# A nanobody against an archaeal PadR family regulator

The target was a PadR family transcriptional regulator from Archaea: MPRGRKPYSIVRKRIIDILFLLGKAYGYEVYKIYNHVFPKVSQRLIYYHLRKGAALGEIKINKITKESGNFSWGDSAEKIYYEIGENANPRINLCVKKYLKKIGRL

The starting nanobody, numbered sequentially along its chain, was: QVQLQESGGGLVQPGGSLRLSCAASGSTAGIRLMGWYRQDPGKGRELVALINRRGYAAYAGSVKGRFTISRDNAKNTVYLEMSSLKPEDTAVYYCNAPSQDRYGRPSEFWGQGTQVTVSS

Predicted structure:
Amino acid sequence: MPRGRKPYSIVRKRIIDILFLLGKAYGYEVYKIYNHVFPKVSQRLIYYHLRKGAALGEIKINKITKESGNFSWGDSAEKIYYEIGENANPRINLCVKKYLKKIGRL
Amino acid sequence: QVQLQESGGGLVQPGGSLRLSCAASGSTAGIRLMGWYRQDPGKGRELVALINRRGYAAYAGSVKGRFTISRDNAKNTVYLEMSSLKPEDTAVYYCNAPSQDRYGRPSEFWGQGTQVTVSS
Repeated sequence: MPRGRKPYSIVRKRIIDILFLLGKAYGYEVYKIYNHVFPKVSQRLIYYHLRKGAALGEIKINKITKESGNFSWGDSAEKIYYEIGENANPRINLCVKKYLKKIGRL
Repeated sequence: QVQLQESGGGLVQPGGSLRLSCAASGSTAGIRLMGWYRQDPGKGRELVALINRRGYAAYAGSVKGRFTISRDNAKNTVYLEMSSLKPEDTAVYYCNAPSQDRYGRPSEFWGQGTQVTVSS
């Protein structure tokens, strides 16, 4: 097992690059985009890094208490959005940019 | 629906500085991201810097530490401050704004470009 590796996560760096380009996104949106562009990871790992990034100031968590009347199984009365935080150091990720342009989210 | 107008290019000696401006006009409310690209004759456009609506920036490795992108939301203007200029920075610089049209479809706006020449 490797020891002495930096604790910095490539997964969280990629999430930050996604949020930089999207601006504001649901966690599930980050998960879907991540897995279209990068080697797949679990949804649980995405949310872990969203929370860890928030604790580090790299990601900002925002709650929006109500959306206009629409309900889904995970989004009943409160939506949680993520965006880039003050301590982030985003990169230009051309693969993410190309994908977001393709799907009309840029 | 959006017009981008670059300015500030010119001739400068190596080690010098320039400040480029990109003024956006028209229906700018949907612009979340603005950027600078550059292009040598006969080559494709290279992305240099991006700035999002909140003012966070990302840079190409070739310019990081030398170039700074910023925005003034009151003027709908994005700037590129270039310092420690090198001959390889010589290019036409283009402002770009990926966006959506009023129907939500993908769109992209470009300025006409401003020449930067770094030469003795």

All structures and outcomes described here were predicted by computer, and none was measured in an experiment.

## The CDR2 face around the target's Phe20

The first variant put valine in place of the nanobody's Tyr56, in CDR2, and lysine in place of Glu108, in CDR3. Predicted binding was far weaker than for the starting design, which remained the incumbent. Tyr56 had lain against the target's Phe20 and Ile84 to Glu86, while Glu108 had formed a salt bridge with the target's Lys101. The variant could not be placed reliably. Valine covers less surface, and lysine would face a like charge, so either swap could have been responsible.

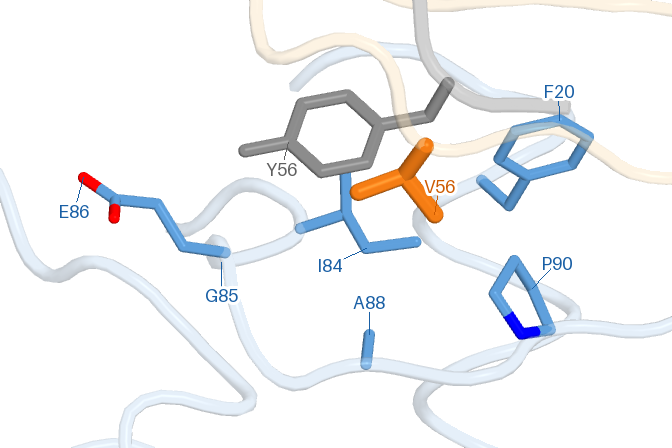
Valine in place of Tyr56 near the target's Phe20 and Ile84 to Glu86, with the old side chain gray, the new one orange and target residues blue. Throughout, dashed lines are the polar contacts of just the one model drawn; only those that persist from model to model count as bonds in the text.

Serine in place of Arg54, also in CDR2, with methionine in place of Tyr56, left predicted binding about the same, and the incumbent stayed. Serine gave up a salt bridge with the target's Glu83 but escaped the like charge of its Lys60, effects that may have offset each other. Flexible, nonpolar methionine kept most of tyrosine's partners, exchanging the target's Gly85 for Pro90. The nanobody's Asn52 lost its hydrogen bond to the backbone of the target's Phe20.

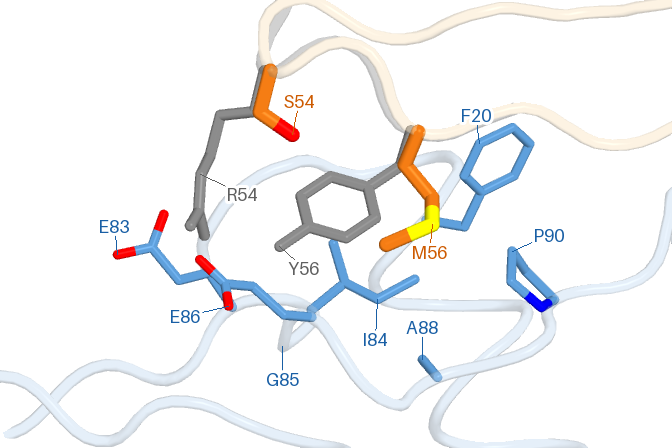
Serine in place of Arg54 and methionine in place of Tyr56, with the target's Phe20, Glu83 to Glu86 and Pro90.

Proline in place of Leu50 in CDR2, together with threonine in place of Ser99 in CDR3, was expected to hurt badly. Leu50 had nestled against the target's Phe20, Ile92 and Lys97, whereas Ser99 only grazed the target's Leu106. No dependable complex emerged. Proline is shorter than leucine and lacks a backbone hydrogen bond donor, making it the likelier, though unproven, cause.

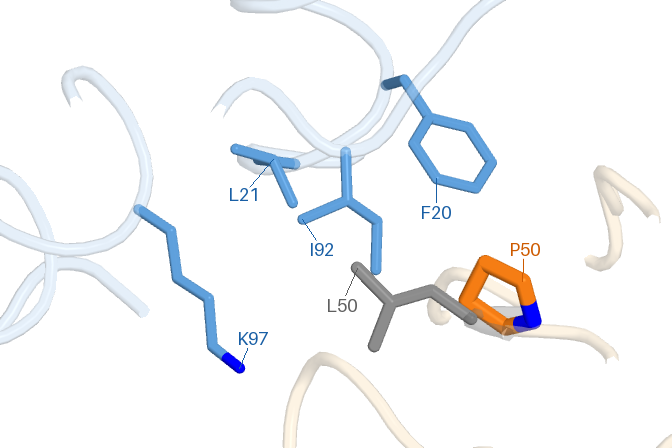
Proline in place of Leu50, beside the target's Phe20, Leu21, Ile92 and Lys97.

The next variant carried valine in place of Asn52 in CDR2 and histidine in place of Pro106 in CDR3. Its predicted binding was much weaker, and its position on the target was uncertain. Asn52 had both touched the target's Phe20 and hydrogen bonded to its backbone, and a valine side chain cannot make that bond. The nanobody's Pro106 had no lasting contact to lose, though replacing it might have altered the loop.

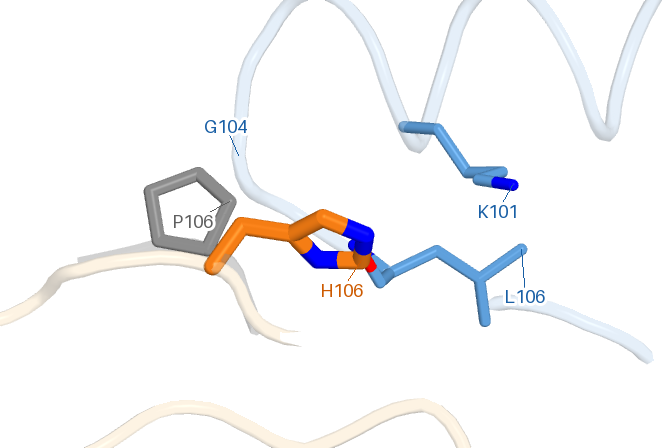
Histidine in place of the nanobody's Pro106, near the target's Lys101, Gly104 and Leu106.

With arginine in place of Tyr56 and tryptophan in place of Glu108, affinity was expected to fall sharply. The model found no convincing arrangement for the pair of proteins. Arginine brought a charge to where a ring had met the target's Phe20 and Ile84, and tryptophan could not replace the salt bridge to the target's Lys101. The two effects could not be separated.

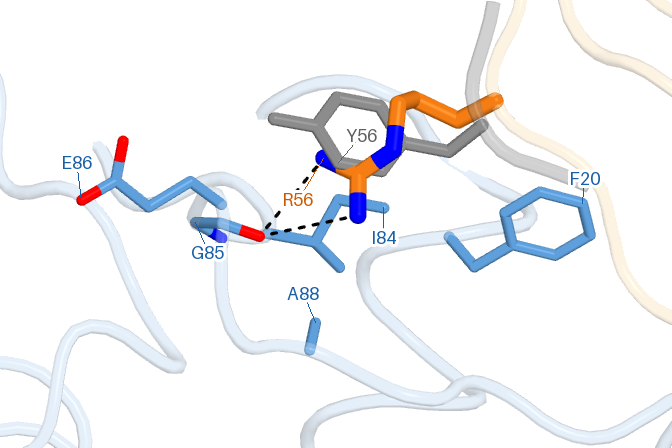
Arginine in place of Tyr56, by the target's Phe20 and Ile84 to Glu86.

Isoleucine in place of Arg32 in CDR1 and leucine in place of Arg54 were together expected to reduce affinity. Arg32 had only brushed the target's Leu22 and Arg105, and isoleucine settled against the target's Leu106 instead. Leu54 still touched the target's Glu83 but could not pair with its charge. Because the variant with Ser54 had lost that bridge at no net cost, its loss alone was an incomplete explanation.

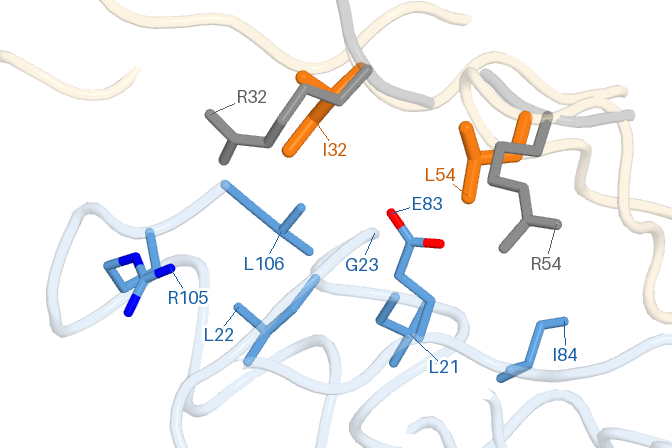
Isoleucine in place of Arg32 and leucine in place of Arg54, with the target's Leu22, Glu83, Arg105 and Leu106.

Predicted binding became far weaker with phenylalanine in place of Leu50 and histidine in place of Arg54. No trustworthy model of the complex resulted. A rigid ring may have fitted poorly in leucine's space among the target's Phe20, Ile92 and Lys97, and histidine, shorter and mostly neutral, was a poor substitute for arginine opposite the target's Glu83.

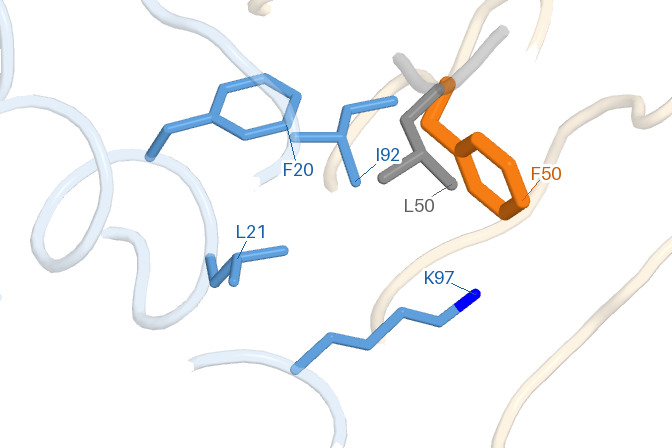
Phenylalanine in place of Leu50, among the target's Phe20, Leu21, Ile92 and Lys97.

Two conservative swaps, lysine in place of Arg54 and tryptophan in place of Tyr56, were expected to hurt. Lysine kept the salt bridge with the target's Glu83, also resting against that residue, and remained near the target's Lys60. Tryptophan met the same target residues as tyrosine had. The contacts did not explain the decline, although the larger ring reached no new partner.

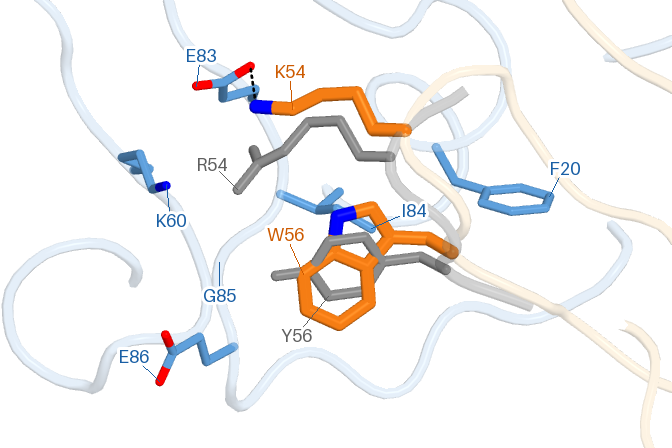
Lysine in place of Arg54 and tryptophan in place of Tyr56, with the target's Phe20, Lys60 and Glu83 to Glu86.

Farther along CDR2, methionine in place of Ala58 and leucine in place of Tyr59 were expected to reduce affinity greatly. Methionine kept alanine's partners, the target's Phe20 and Pro90 to Ile92, while leucine lost tyrosine's faint contact with Ile92. Elsewhere, the nanobody's Leu47 and Leu50 parted from the target's Lys97, and its Leu33 from the target's Leu21. Its Arg32 and Arg54 newly reached the target's Leu106 and Gly23, respectively. The pattern suggested that the nanobody had shifted, perhaps to accommodate the longer side chain at 58.

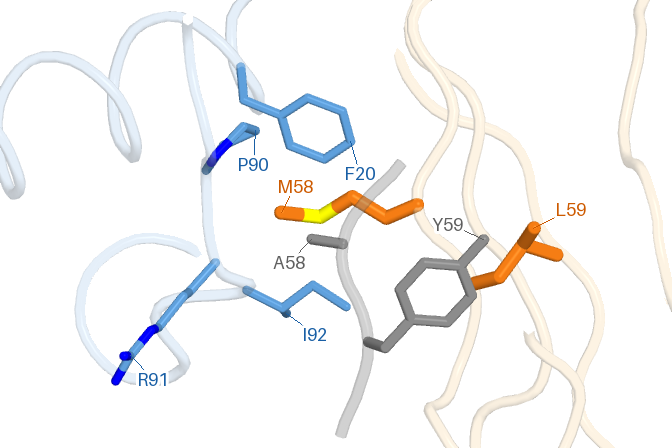
Methionine in place of Ala58 and leucine in place of Tyr59, by the target's Phe20 and Pro90 to Ile92.

Phenylalanine in place of Tyr56, paired with glutamine in place of Ala58, gave far weaker predicted binding. The complex was too uncertain to read contacts from. Phenylalanine preserved the ring that had faced the target's Phe20 and Ile84, whereas glutamine put a longer, polar group into alanine's close contact with the target's Phe20 and Ile92. Crowding at 58 again seemed plausible.

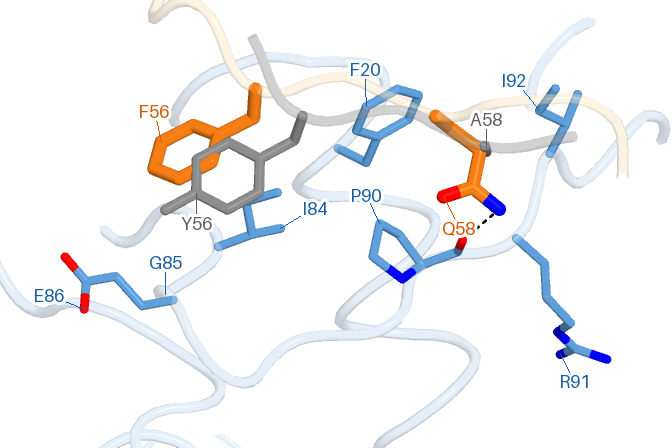
Phenylalanine in place of Tyr56 and glutamine in place of Ala58, with the target's Phe20, Ile84 to Glu86 and Pro90 to Ile92.

## The flanks at the target's Glu83 and Lys101

Lysine in place of Arg54 was tried again, now with tyrosine in place of the nanobody's Pro106. Predicted binding was stronger, and this variant became the incumbent, carrying both swaps forward. Lys54 kept the salt bridge with the target's Glu83, this time without lying close to its Lys60. Tyr106 leaned on the target's Lys101, where proline had made no stable contact; an aromatic face suits the hydrocarbon stem of a lysine. Either change could have supplied the gain.

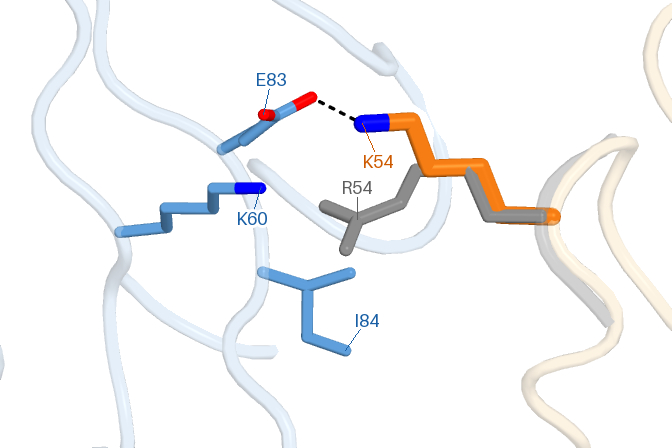
Lysine in place of Arg54, near the target's Lys60, Glu83 and Ile84.

Against this new incumbent, leucine in place of Tyr59 and aspartate in place of Tyr106 were expected to hurt severely. Leu59 skimmed the target's Ile92 as tyrosine had, and Asp106 touched the target's Lys101 without forming a salt bridge. The nanobody's Tyr56 lost contact with the target's Glu86. Such modest changes hardly accounted for the drop, but both variants with Leu59 had fared poorly, hinting that tyrosine supported the nanobody's own structure.

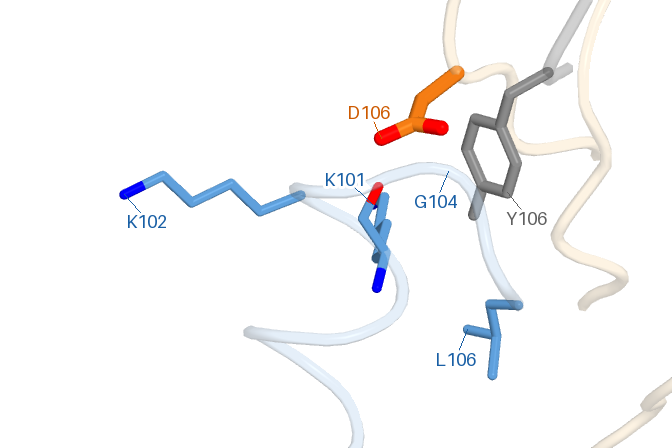
Aspartate in place of the nanobody's Tyr106, near the target's Lys101, Lys102, Gly104 and Leu106.

Much weaker predicted binding followed from tyrosine in place of Lys54 and glycine in place of Ala58. No binding mode stood out as credible. Tyrosine removed the charge that had paired with the target's Glu83, and glycine removed the methyl group that had rested on the target's Phe20 and Arg91. Position 58 had now been made both larger and smaller without benefit, though always alongside another swap.

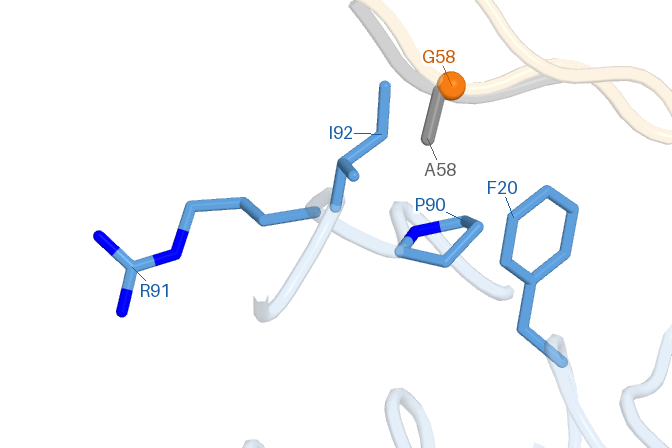
Glycine in place of Ala58, beside the target's Phe20 and Pro90 to Ile92.

## The nonpolar center and the CDR1 edge

Isoleucine in place of Leu50, with arginine in place of Lys54, was expected to reduce affinity steeply, and the nanobody could not be positioned with confidence. Arginine had already paired with the target's Glu83 in the starting design, so suspicion fell mainly on isoleucine. It branches closer to the backbone than leucine and may have fitted less well against the target's Phe20, Ile92 and Lys97.

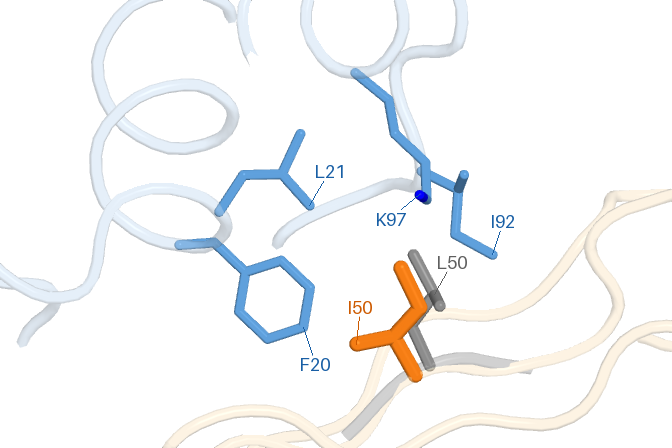
Isoleucine in place of Leu50, next to the target's Phe20, Leu21, Ile92 and Lys97.

A variant with isoleucine in place of Arg32 and methionine in place of Leu50 had far weaker predicted binding. It yielded no reliable structure for the complex. In the incumbent, Arg32 hydrogen bonded to the backbone of the target's Leu22 and Arg105, which an isoleucine side chain cannot do. Methionine kept position 50 nonpolar but changed the shape presented to the target's Phe20 and Ile92.

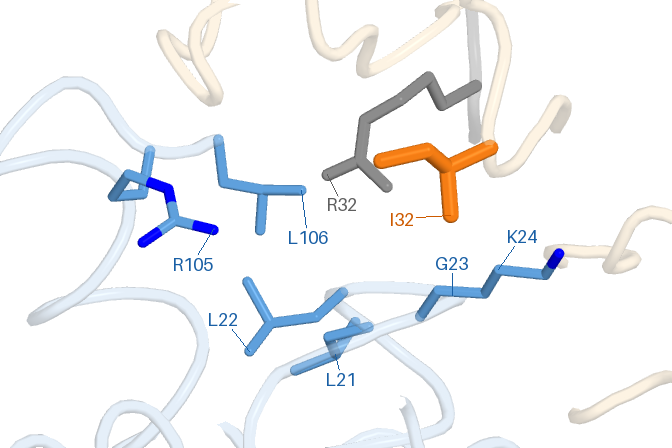
Isoleucine in place of Arg32, near the target's Leu21 to Lys24, Arg105 and Leu106.

Glycine in place of Tyr56 and tryptophan in place of Pro98, in CDR3, were expected to hurt greatly. Where the nanobody would sit was left unresolved. Glycine stripped away the side chain covering the target's Phe20 and Ile84 to Glu86, while tryptophan added considerable bulk where proline had touched the target's Leu106. A gap at one site or crowding at the other could have explained the result.

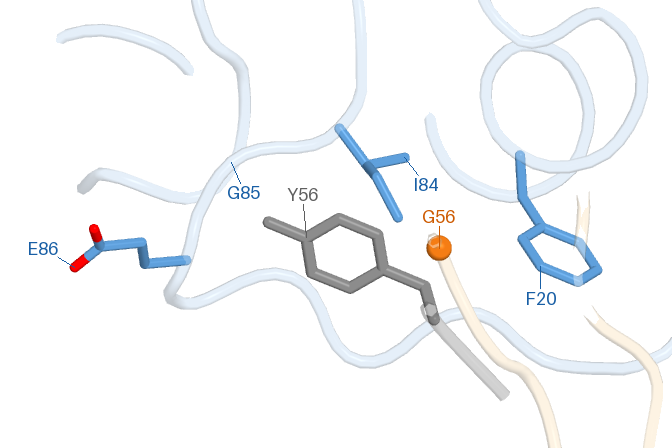
Glycine in place of Tyr56, opposite the target's Phe20 and Ile84 to Glu86.

Lysine in place of Arg32 and phenylalanine in place of Tyr56 were expected to enhance affinity, and both passed into a new incumbent. Lys32 kept a hydrogen bond to the backbone of the target's Arg105 but not to Leu22. Phe56 retained all of tyrosine's partners, so the hydroxyl appeared dispensable. The contacts showed no clear source for the gain, but the result pointed toward Gln58 as the trouble in the earlier variant with Phe56.

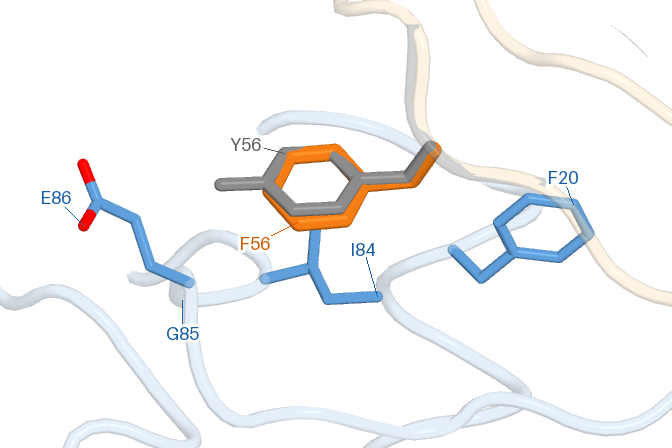
Phenylalanine in place of Tyr56, against the target's Phe20 and Ile84 to Glu86.

## The surface from the target's Lys97 to Leu106

Predicted binding was far weaker when this incumbent received isoleucine in place of Leu50 and leucine in place of Tyr106. Ile50 still met the target's Phe20 but exchanged Lys97 for Ile92. The nanobody's new Leu106 kept the target's Lys101 and gained its Gly104, while losing the target's Leu106. Elsewhere, the nanobody's Lys32 lost its hydrogen bond, and its Leu47 and Pro98 left the target's Lys97 and Leu106, respectively. This wider loosening again suggested a poor fit for Ile50, without isolating it.

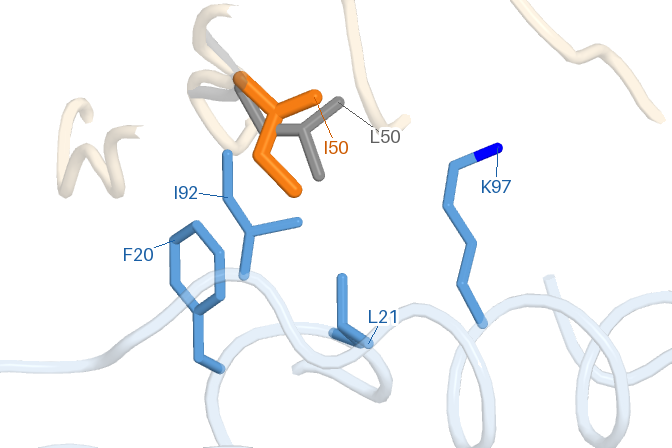
Isoleucine in place of Leu50, shown with the target's Phe20, Leu21, Ile92 and Lys97.

Glutamate in place of Pro98, with proline restored in place of Tyr106, was expected to help, and this variant became the incumbent. Glu98 traded proline's contact with the target's Leu106 for salt bridges with its Lys97 and Lys101. Pro106 left that Lys101 and lay against the target's Gly104 and Leu106. The nanobody's Leu47 gained the target's Leu94, while its Leu33 lost the target's Leu21 and its Gln100 lost a hydrogen bond to the backbone of the target's Gly104. An acid between neighboring lysines was the likeliest source of the gain, though it was never tested alone.

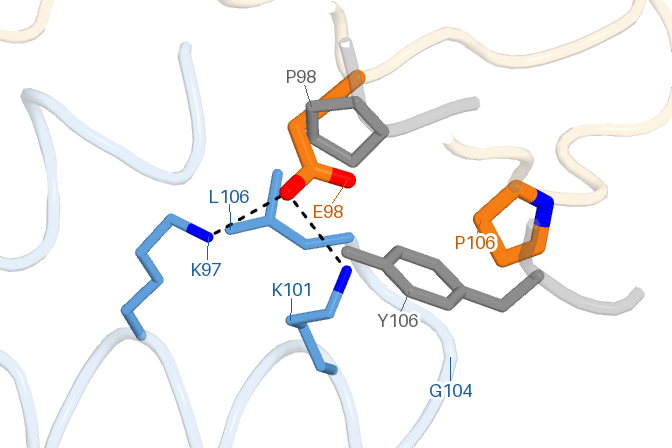
Glutamate in place of Pro98 and proline in place of Tyr106, with the target's Lys97, Lys101, Gly104 and Leu106.

## The interface as a whole

That variant was the best overall, with a confidently modelled interface and far stronger predicted binding than the starting design. It differed from the start by Lys32, Lys54, Phe56 and Glu98, and its sequence was: QVQLQESGGGLVQPGGSLRLSCAASGSTAGIKLMGWYRQDPGKGRELVALINRKGFAAYAGSVKGRFTISRDNAKNTVYLEMSSLKPEDTAVYYCNAESQDRYGRPSEFWGQGTQVTVSS

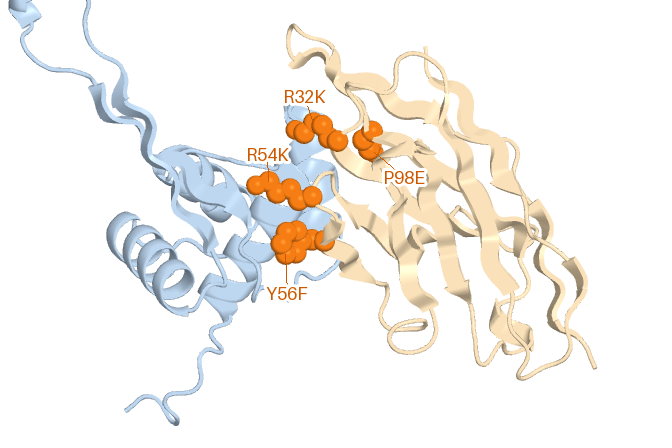
The whole final complex, with the target pale blue, the nanobody pale orange and the side chains that differ from the start as orange spheres.

The predictions favored a closely fitted, mostly nonpolar center around the target's Phe20 and Ile92. On the nanobody, that meant leucine at 50, a small alanine at 58, and a medium-sized nonpolar side chain at 56, phenylalanine in the best design. Asn52 added a hydrogen bond to the target's backbone, and the framework contributed Leu47 against the target's Ile92, Leu94 and Lys97, with Tyr37 hydrogen bonded to that lysine.

Around this center, the predictions favored complementary charges: nanobody glutamates at 98 and 108 for the target's Lys97 and Lys101, and lysine at 54 for its Glu83. A basic side chain at 32 could reach the target's backbone, while the nanobody's Leu33 and Pro106 covered the target's Leu106.

The changes to avoid, as far as paired swaps could show, were reshaping the nanobody's Leu50, enlarging or removing the side chain of Ala58, putting a small or charged residue at 56, giving up the acid at 108, and substituting valine at 52, isoleucine at 32 or leucine at 59.